A histidine sits midway along a helix at this site on the target, a SnoaL-like domain-containing protein from Actinomycetes, and its ring offers both a packing surface and hydrogen bonds. Two arginines lie farther along the helix, while nearby strands present a mix of hydrophobic and polar side chains.

Target sequence: MSSAHLTPATDLAGYLTRYAEEITFGDEEPGTVMDRYHTPDYELVNDGILLDRQRLLDHVHSGRRRAAAVRVEVDEALVSGDRVAARYRLTASMRRGNVISTEIHMFGRLADDGRLRRATQLTRTIPASDGGATGP

Starting nanobody (VHH): EVQLVESGGGVVQPGGSLRLSCAASGSTFSIPVLYWYRQAAGIERELIATISEDGKPSYVDSVKGRFTISRDNSENTMYLQMNSLRAEDTGLYYCAALILLGVTSRAYWGQGTLVTVSS

Folding the sequences together gives this model.
Amino acid sequence: MSSAHLTPATDLAGYLTRYAEEITFGDEEPGTVMDRYHTPDYELVNDGILLDRQRLLDHVHSGRRRAAAVRVEVDEALVSGDRVAARYRLTASMRRGNVISTEIHMFGRLADDGRLRRATQLTRTIPASDGGATGP
Amino acid sequence: EVQLVESGGGVVQPGGSLRLSCAASGSTFSIPVLYWYRQAAGIERELIATISEDGKPSYVDSVKGRFTISRDNSENTMYLQMNSLRAEDTGLYYCAALILLGVTSRAYWGQGTLVTVSS
């Protein structure tokens, strides 16, 4: 066991926080970061939209151009056998100043090596707070 | 906030053609990937075509060669040209977008436009 200790299987919450930072702000090739945590045939279904590896890479390139910061807060993370489940919030601050916060409910399947092979997630936008807002 | 509105659906005979449009509003930047889905009655929505920001399309086998996806980034609009339509193409056609980064967190869906292929 050399330098790669973290997998979705061994630390699901750590994966959710580190992957978001590494894929968005790291110096590594996006495909290398994706393959560290996900199998080559990984598929994500996000709010009914199927994303294979190439679709995910297209979104990574957009994110690297536009995001100034990303924060992930994991509220729950569970691993049982080859199955995972998590509830977390992702906040992205855009270089143009707007902030997007999303609550995510995720279920997934692990490969034998501890990488994620499949995931399905549903999301809900959380209203952003901006110093002048008067909402509840 | 991104809003997507489909148009161009209608009733057409087998072998006919239709062109669907999807107008996107509320985004100040080009949307990374746009999607066309369809849903027949009693069936889950199915992906049929995608188009990336640089105009590279992809299609599922059932529509390849018959449907053409395109986008006009200056008009913030995506199109689906549907030729050689068959009865099994009947359904509600949705456009969709994912907005955020490489850590996708929000999907936007249109309300759908109905395509009916009948004799």

Both chains are numbered sequentially, with no antibody numbering scheme. Every structure here is computed, and every gain, loss or tie is an estimate rather than a measurement. Each replacement is made in the current lead, the best binder up to that point.

## Trial 1: T104A

Binder Thr104, in CDR3, only grazes target Asn46 and Gln121. With alanine there, the design scores level with the starting nanobody, which remains the current lead. Ala104 rests against target Ile104 and a few neighboring contacts shift, so the threonine hydroxyl seems to add little in this setting.

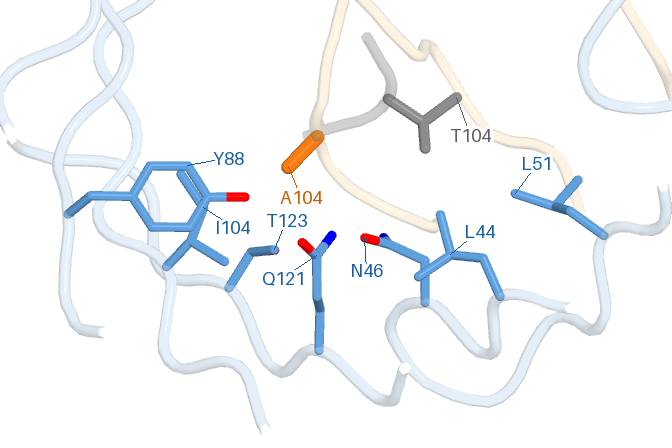
T104A, with the old side chain gray, the new one orange, and target residues including Asn46, Ile104 and Gln121 blue. These views use one predicted model apiece and draw its polar contacts as dashes; the description keeps to bonds found in a majority of the models.

## Trial 2: E53L

Glu53 in the binder's CDR2 forms salt bridges with target Arg65 and Arg66. Predicted affinity decreases with leucine, so glutamate stays. Leu53 hardly reaches Arg65, and the backbone of binder Ser30 loses its hydrogen bond to Arg66. A nonpolar side chain is probably a poor partner for this charged stretch of helix.

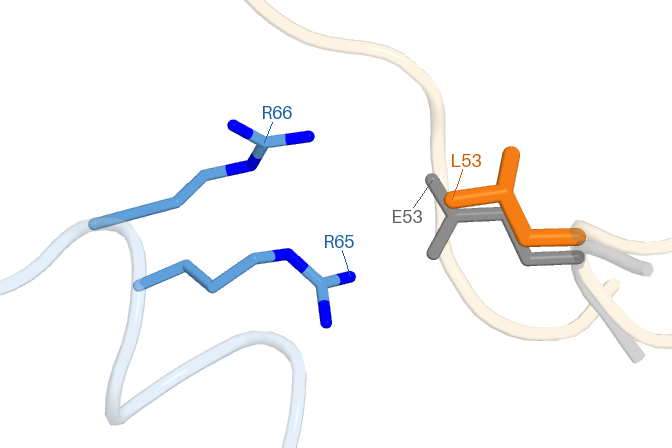
E53L beside target Arg65 and Arg66.

## Trial 3: P32Y

Binder Pro32, in CDR1, lies against target Ser62. The tyrosine variant scores above the current lead and takes its place.

Tyr32 itself makes no lasting contact with the target. Binder Glu53 trades its salt bridges for a hydrogen bond to target Ser62 and packing against Arg66, while binder Ser30 loses its bond to Arg66. These contacts do not readily explain the gain, though removing proline's backbone constraint may let the loops settle differently.

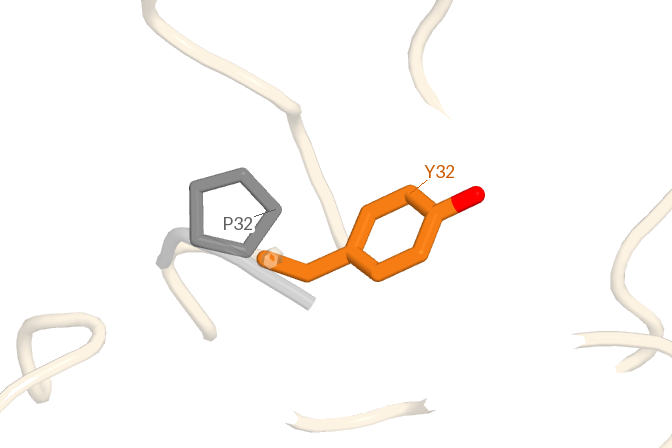
P32Y, with the old binder laid onto the new pose and no target residue near enough to draw.

## Trial 4: A96L

At the base of CDR3, binder Ala96 just brushes target Ile49. Leucine scores far below the current lead and is dropped. It does pack against Ile49, but binder Tyr35 loses that contact, and binder Ser105 and Arg106 lose hydrogen bonds to target Asn46 and Thr125, respectively. The added bulk likely displaces neighbors that already fit.

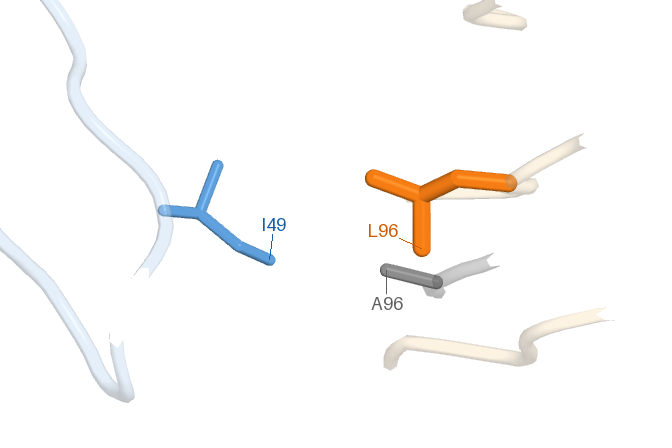
A96L next to target Ile49.

## Trial 5: I99T

Ile99 in the binder's CDR3 sits against Ile100 on a target strand. Threonine decreases predicted affinity and is not kept. Thr99 holds no consistent target contact. Although it branches like isoleucine, it is shorter and more polar, which probably costs it the hydrophobic pairing.

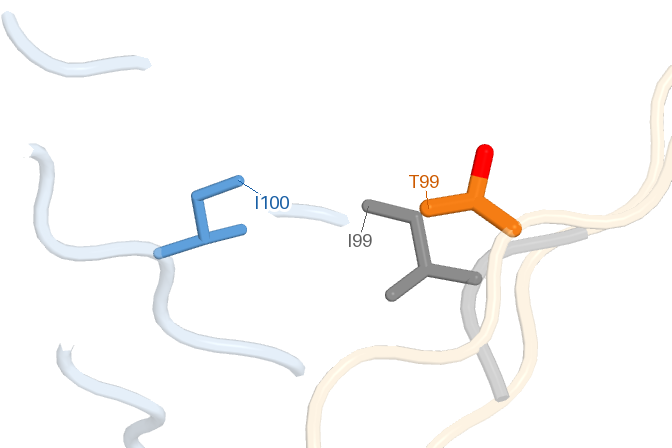
I99T with target Ile100.

## Trial 6: G102E

Binder Gly102, in CDR3, lightly touches target helix residues Tyr19, Ile23 and Thr24. Predicted affinity decreases sharply with glutamate, and glycine stays. Glu102 presses against target Ile23 and Val60, which offer nothing to balance its charge. The loop may also need the backbone freedom of glycine.

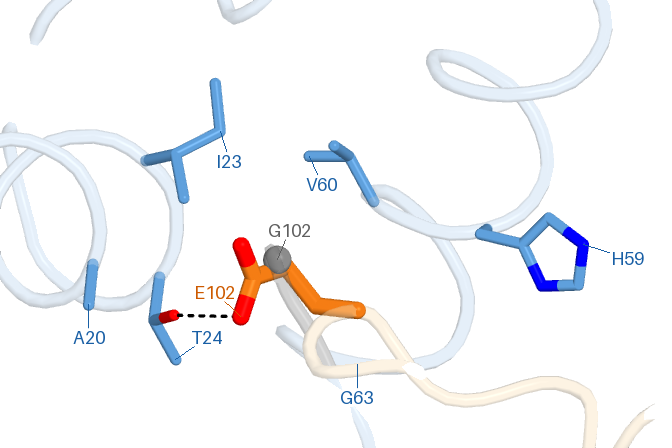
G102E among target residues including Ile23, Thr24, His59 and Val60.

## Trial 7: A96Y

This replacement puts an aromatic ring where binder Ala96 makes its faint contact with target Ile49. The variant scores far below the current lead and is set aside. Tyr96 packs against Ile49, but binder Tyr35 and Leu98 both lose their hold on it, and binder Ser105 loses its backbone bond to target Asn46. As with leucine, crowding is the likely cause.

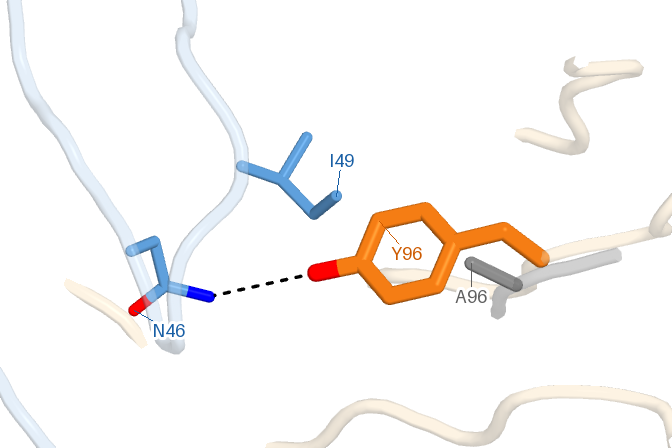
A96Y near target Asn46 and Ile49.

## Trial 8: S105Q

Binder Ser105, in CDR3, hydrogen bonds to target Thr102 and, through its backbone, to target Asn46. Glutamine increases predicted affinity, so the current lead now carries P32Y and S105Q.

Gln105 keeps both bonds and adds packing against target Leu90 and Thr102. Its longer side chain appears to cover more of the strand surface while still supplying a polar group.

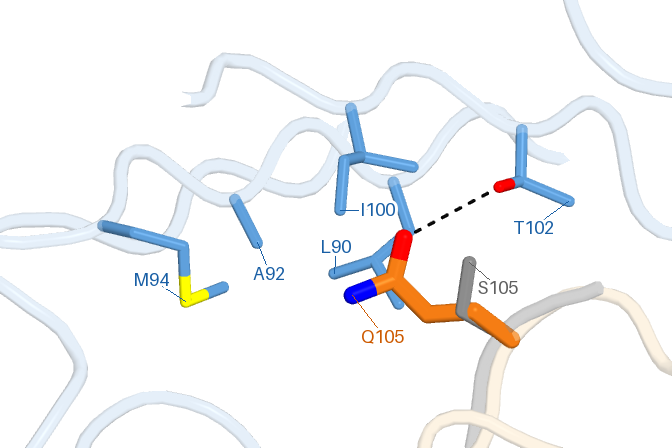
S105Q with target Leu90, Ala92, Met94, Ile100 and Thr102.

## Trial 9: I99K

Binder Ile99, still resting on target Ile100, becomes lysine. This scores below the current lead, so isoleucine remains. Lys99 leaves Ile100 and only skims target His59. Neighboring CDR3 residues gain helix contacts, but binder Asp54 loses its salt bridges to target Arg65 and Arg66. Threonine and lysine both give up Ile100, suggesting that this hydrophobic contact matters.

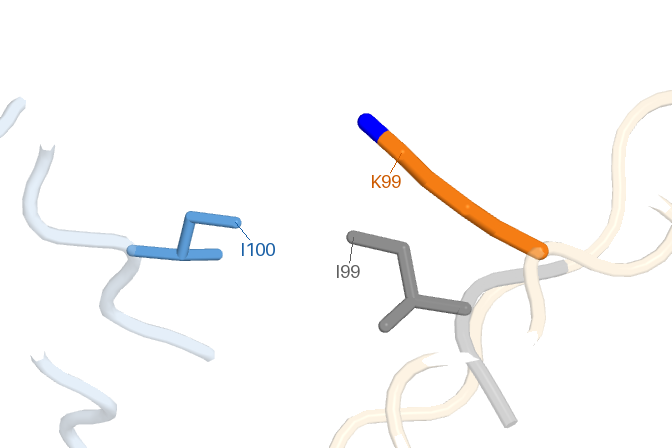
I99K with target Ile100.

## Trial 10: V33Y

Val33 in the binder's CDR1 leans on target His59. With tyrosine, predicted affinity decreases, and the current lead is unchanged. Tyr33 still meets His59, but among other shifts, binder Ile99 comes off target Ile100 and binder Asp54 loses its salt bridge to target Arg66. Fitting the larger ring may disturb the other loops.

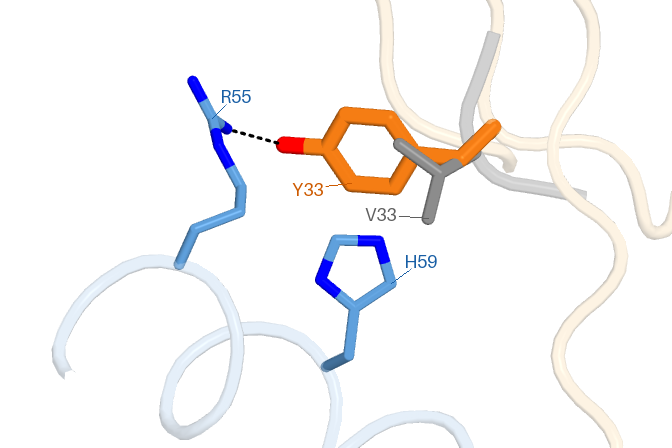
V33Y beside target Arg55 and His59.

## Trial 11: Q105A

Binder Gln105 packs against target Leu90 and Thr102 and hydrogen bonds to Thr102 and Asn46. The alanine variant scores far below the current lead, so glutamine is retained. Ala105 keeps the backbone bond to Asn46 and packs there, but reaches neither Leu90 nor Thr102. Alongside the serine result, this suggests that both hydrogen bonding and reach are useful here.

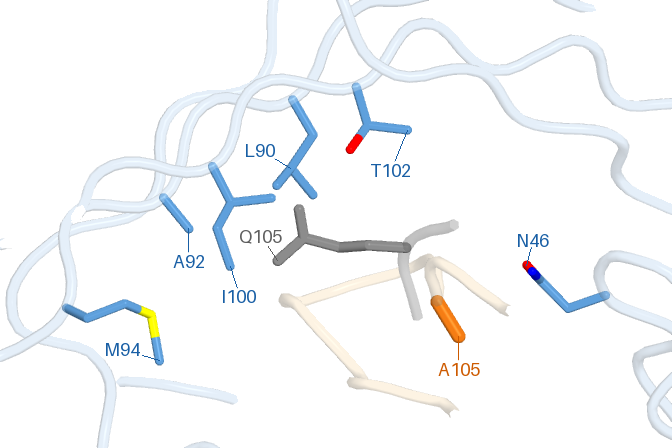
Q105A among target residues including Asn46, Leu90 and Thr102.

## Trial 12: T104A

In the current lead, binder Thr104 now packs against target Leu44 and hydrogen bonds to Asn46 and Gln121. Predicted affinity increases with alanine, and T104A is carried forward with P32Y and S105Q.

Ala104 sits against Asn46, and binder Gly102 gains a backbone-to-backbone hydrogen bond with target His59. Binder Gln105 exchanges its bonds to target Asn46 and Thr102 for a backbone bond to Thr123. The smaller residue may let CDR3 reseat. Since the same replacement is neutral in trial 1, its value seems to depend on one or both of the replacements kept since.

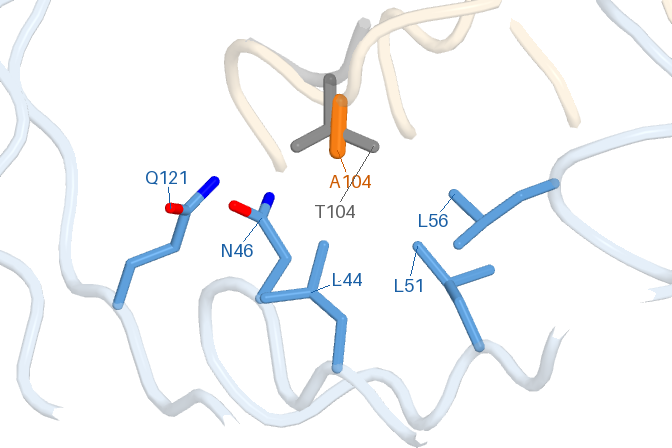
T104A with target Leu44, Asn46, Leu51, Leu56 and Gln121.

## Trial 13: S52T

Binder Ser52, in CDR2, makes only glancing contact with target His59. Threonine scores below the current lead and is not adopted. Thr52 packs against target Asp58 and binder Tyr35 gains contacts, but binder Glu53 lets go of His59 and binder Asp54 loses its salt bridge to target Arg66. The extra methyl group plausibly nudges CDR2 out of position.

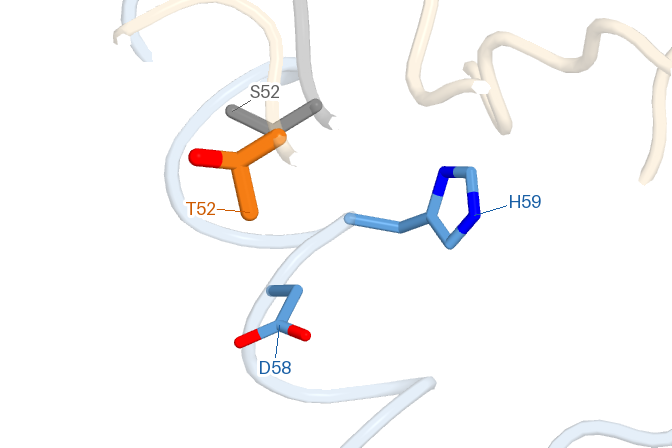
S52T next to target Asp58 and His59.

## Trial 14: V33Q

Glutamine takes the place of binder Val33, which lies against target His59. Predicted affinity decreases, so valine stays. Gln33 both packs against His59 and hydrogen bonds to it, yet binder Glu53 loses its packing on that histidine and binder Gly102 loses its backbone bond there. As with tyrosine, a longer side chain seems to cost more elsewhere than it adds.

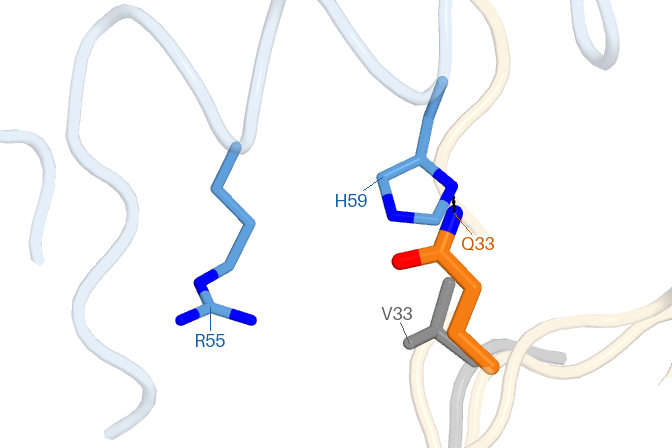
V33Q beside target Arg55 and His59.

## Trial 15: L100W

Leu100 in the binder's CDR3 nestles against target Leu51 and His59. Tryptophan scores far below the current lead and is discarded. Trp100 keeps those partners and also reaches target Leu44 and Leu56, but binder Glu53 loses His59 and binder Leu98 loses Leu51. The large ring probably makes room for itself at its neighbors' expense.

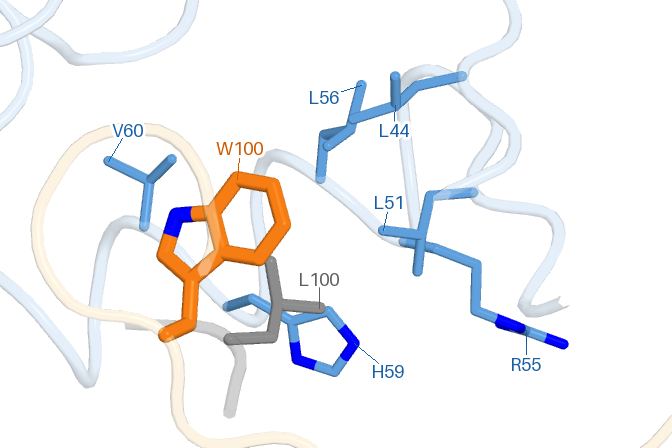
L100W among target residues including Leu44, Leu51, Leu56 and His59.

## Trial 16: L100Y

The same binder Leu100, touching target Leu51 and His59, becomes tyrosine. A large decrease in predicted affinity follows, and leucine is kept. Tyr100 hydrogen bonds to the backbone of target Leu56 and stays on His59, but leaves Leu51. Binder Glu53 and Gly102 lose their bonds to His59. Both aromatic replacements appear too bulky or rigid for this space.

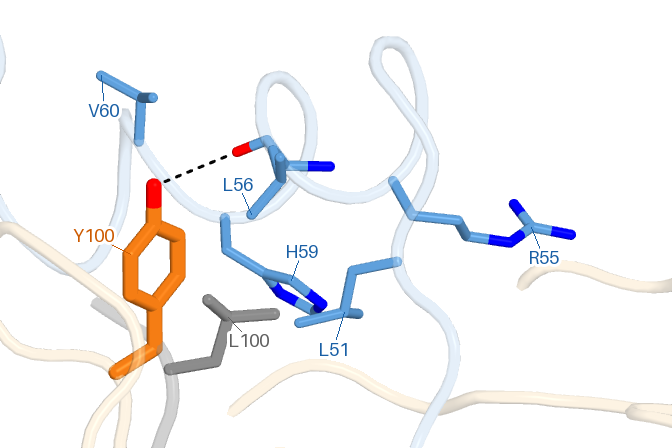
L100Y with target Leu51, Arg55, Leu56, His59 and Val60.

## Trial 17: A107R

Binder Ala107, in CDR3, lies against Asp47 in a target loop and hydrogen bonds to it through the backbone. Arginine scores far below the current lead and is rejected. The complex cannot be modelled reliably, so there are no new contacts to interpret. One possibility is that the close backbone approach leaves no room for a long side chain.

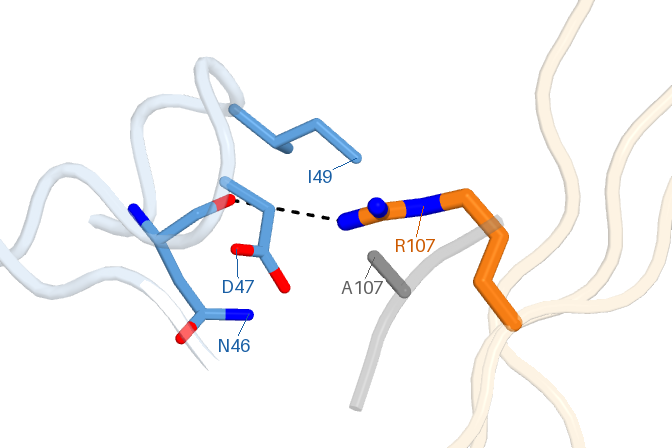
A107R near target Asn46, Asp47 and Ile49.

## Trial 18: A107K

Lysine replaces binder Ala107, with its packing and backbone bond to target Asp47. Predicted affinity decreases steeply, and alanine remains. Again no trustworthy binding arrangement emerges, leaving the cause uncertain. The two results suggest that a nearby aspartate is not reason enough to add a long, positively charged side chain.

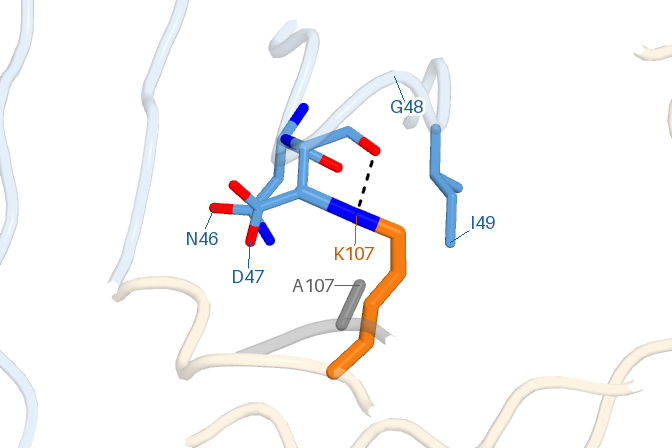
A107K near target Asn46, Asp47, Gly48 and Ile49.

## What the predictions favor

The best design overall carries P32Y, T104A and S105Q. It scores far above the starting nanobody, and its interface is predicted with confidence.

Final sequence: EVQLVESGGGVVQPGGSLRLSCAASGSTFSIYVLYWYRQAAGIERELIATISEDGKPSYVDSVKGRFTISRDNSENTMYLQMNSLRAEDTGLYYCAALILLGVAQRAYWGQGTLVTVSS

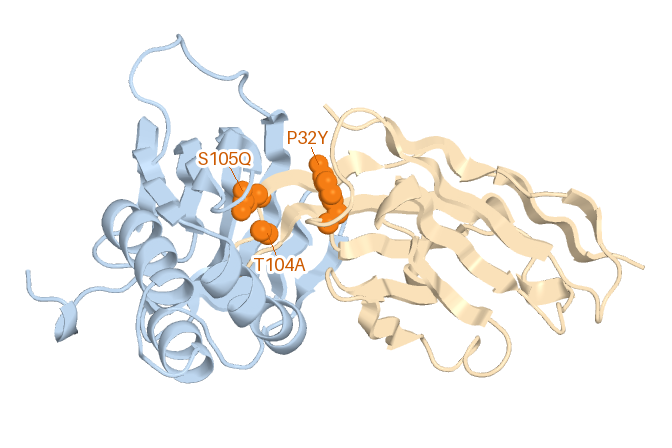
The whole final complex, with the target pale blue, the binder pale orange, and the side chains changed by P32Y, T104A and S105Q as orange spheres.

The predictions favor a binder that surrounds target His59 without crowding it. Binder Val33 and Leu100 supply modestly sized aliphatic side chains, Glu53 adds a hydrogen bond, and Gly102 bonds backbone to backbone. Farther along the helix, target Arg65 and Arg66 pair with an acidic residue, binder Asp54. Tyrosine is favored over proline at binder position 32, apparently through an indirect effect.

CDR3 carries most of the remaining interface. Its hydrophobic Leu98, Ile99, Leu101 and Val103 cover target Ile49, Ile100, Met94 and Leu90, respectively. Glutamine is the best residue tried at binder position 105, and in this background alanine is favored at 104. Binder Arg106 and Tyr108 hydrogen bond to target Thr125, and binder Tyr35 and Trp109 rest on target Ile49, though no trial tests these four.

On the binder, the predictions argue against extra bulk at Val33, Ser52 and Ala96, aromatic rings at Leu100, polar residues at Ile99, glutamate at Gly102, leucine at Glu53 and long basic side chains at Ala107. Several of these replacements gain a contact of their own while their neighbors lose others, so the favored side chains are those that fit with the surrounding loops.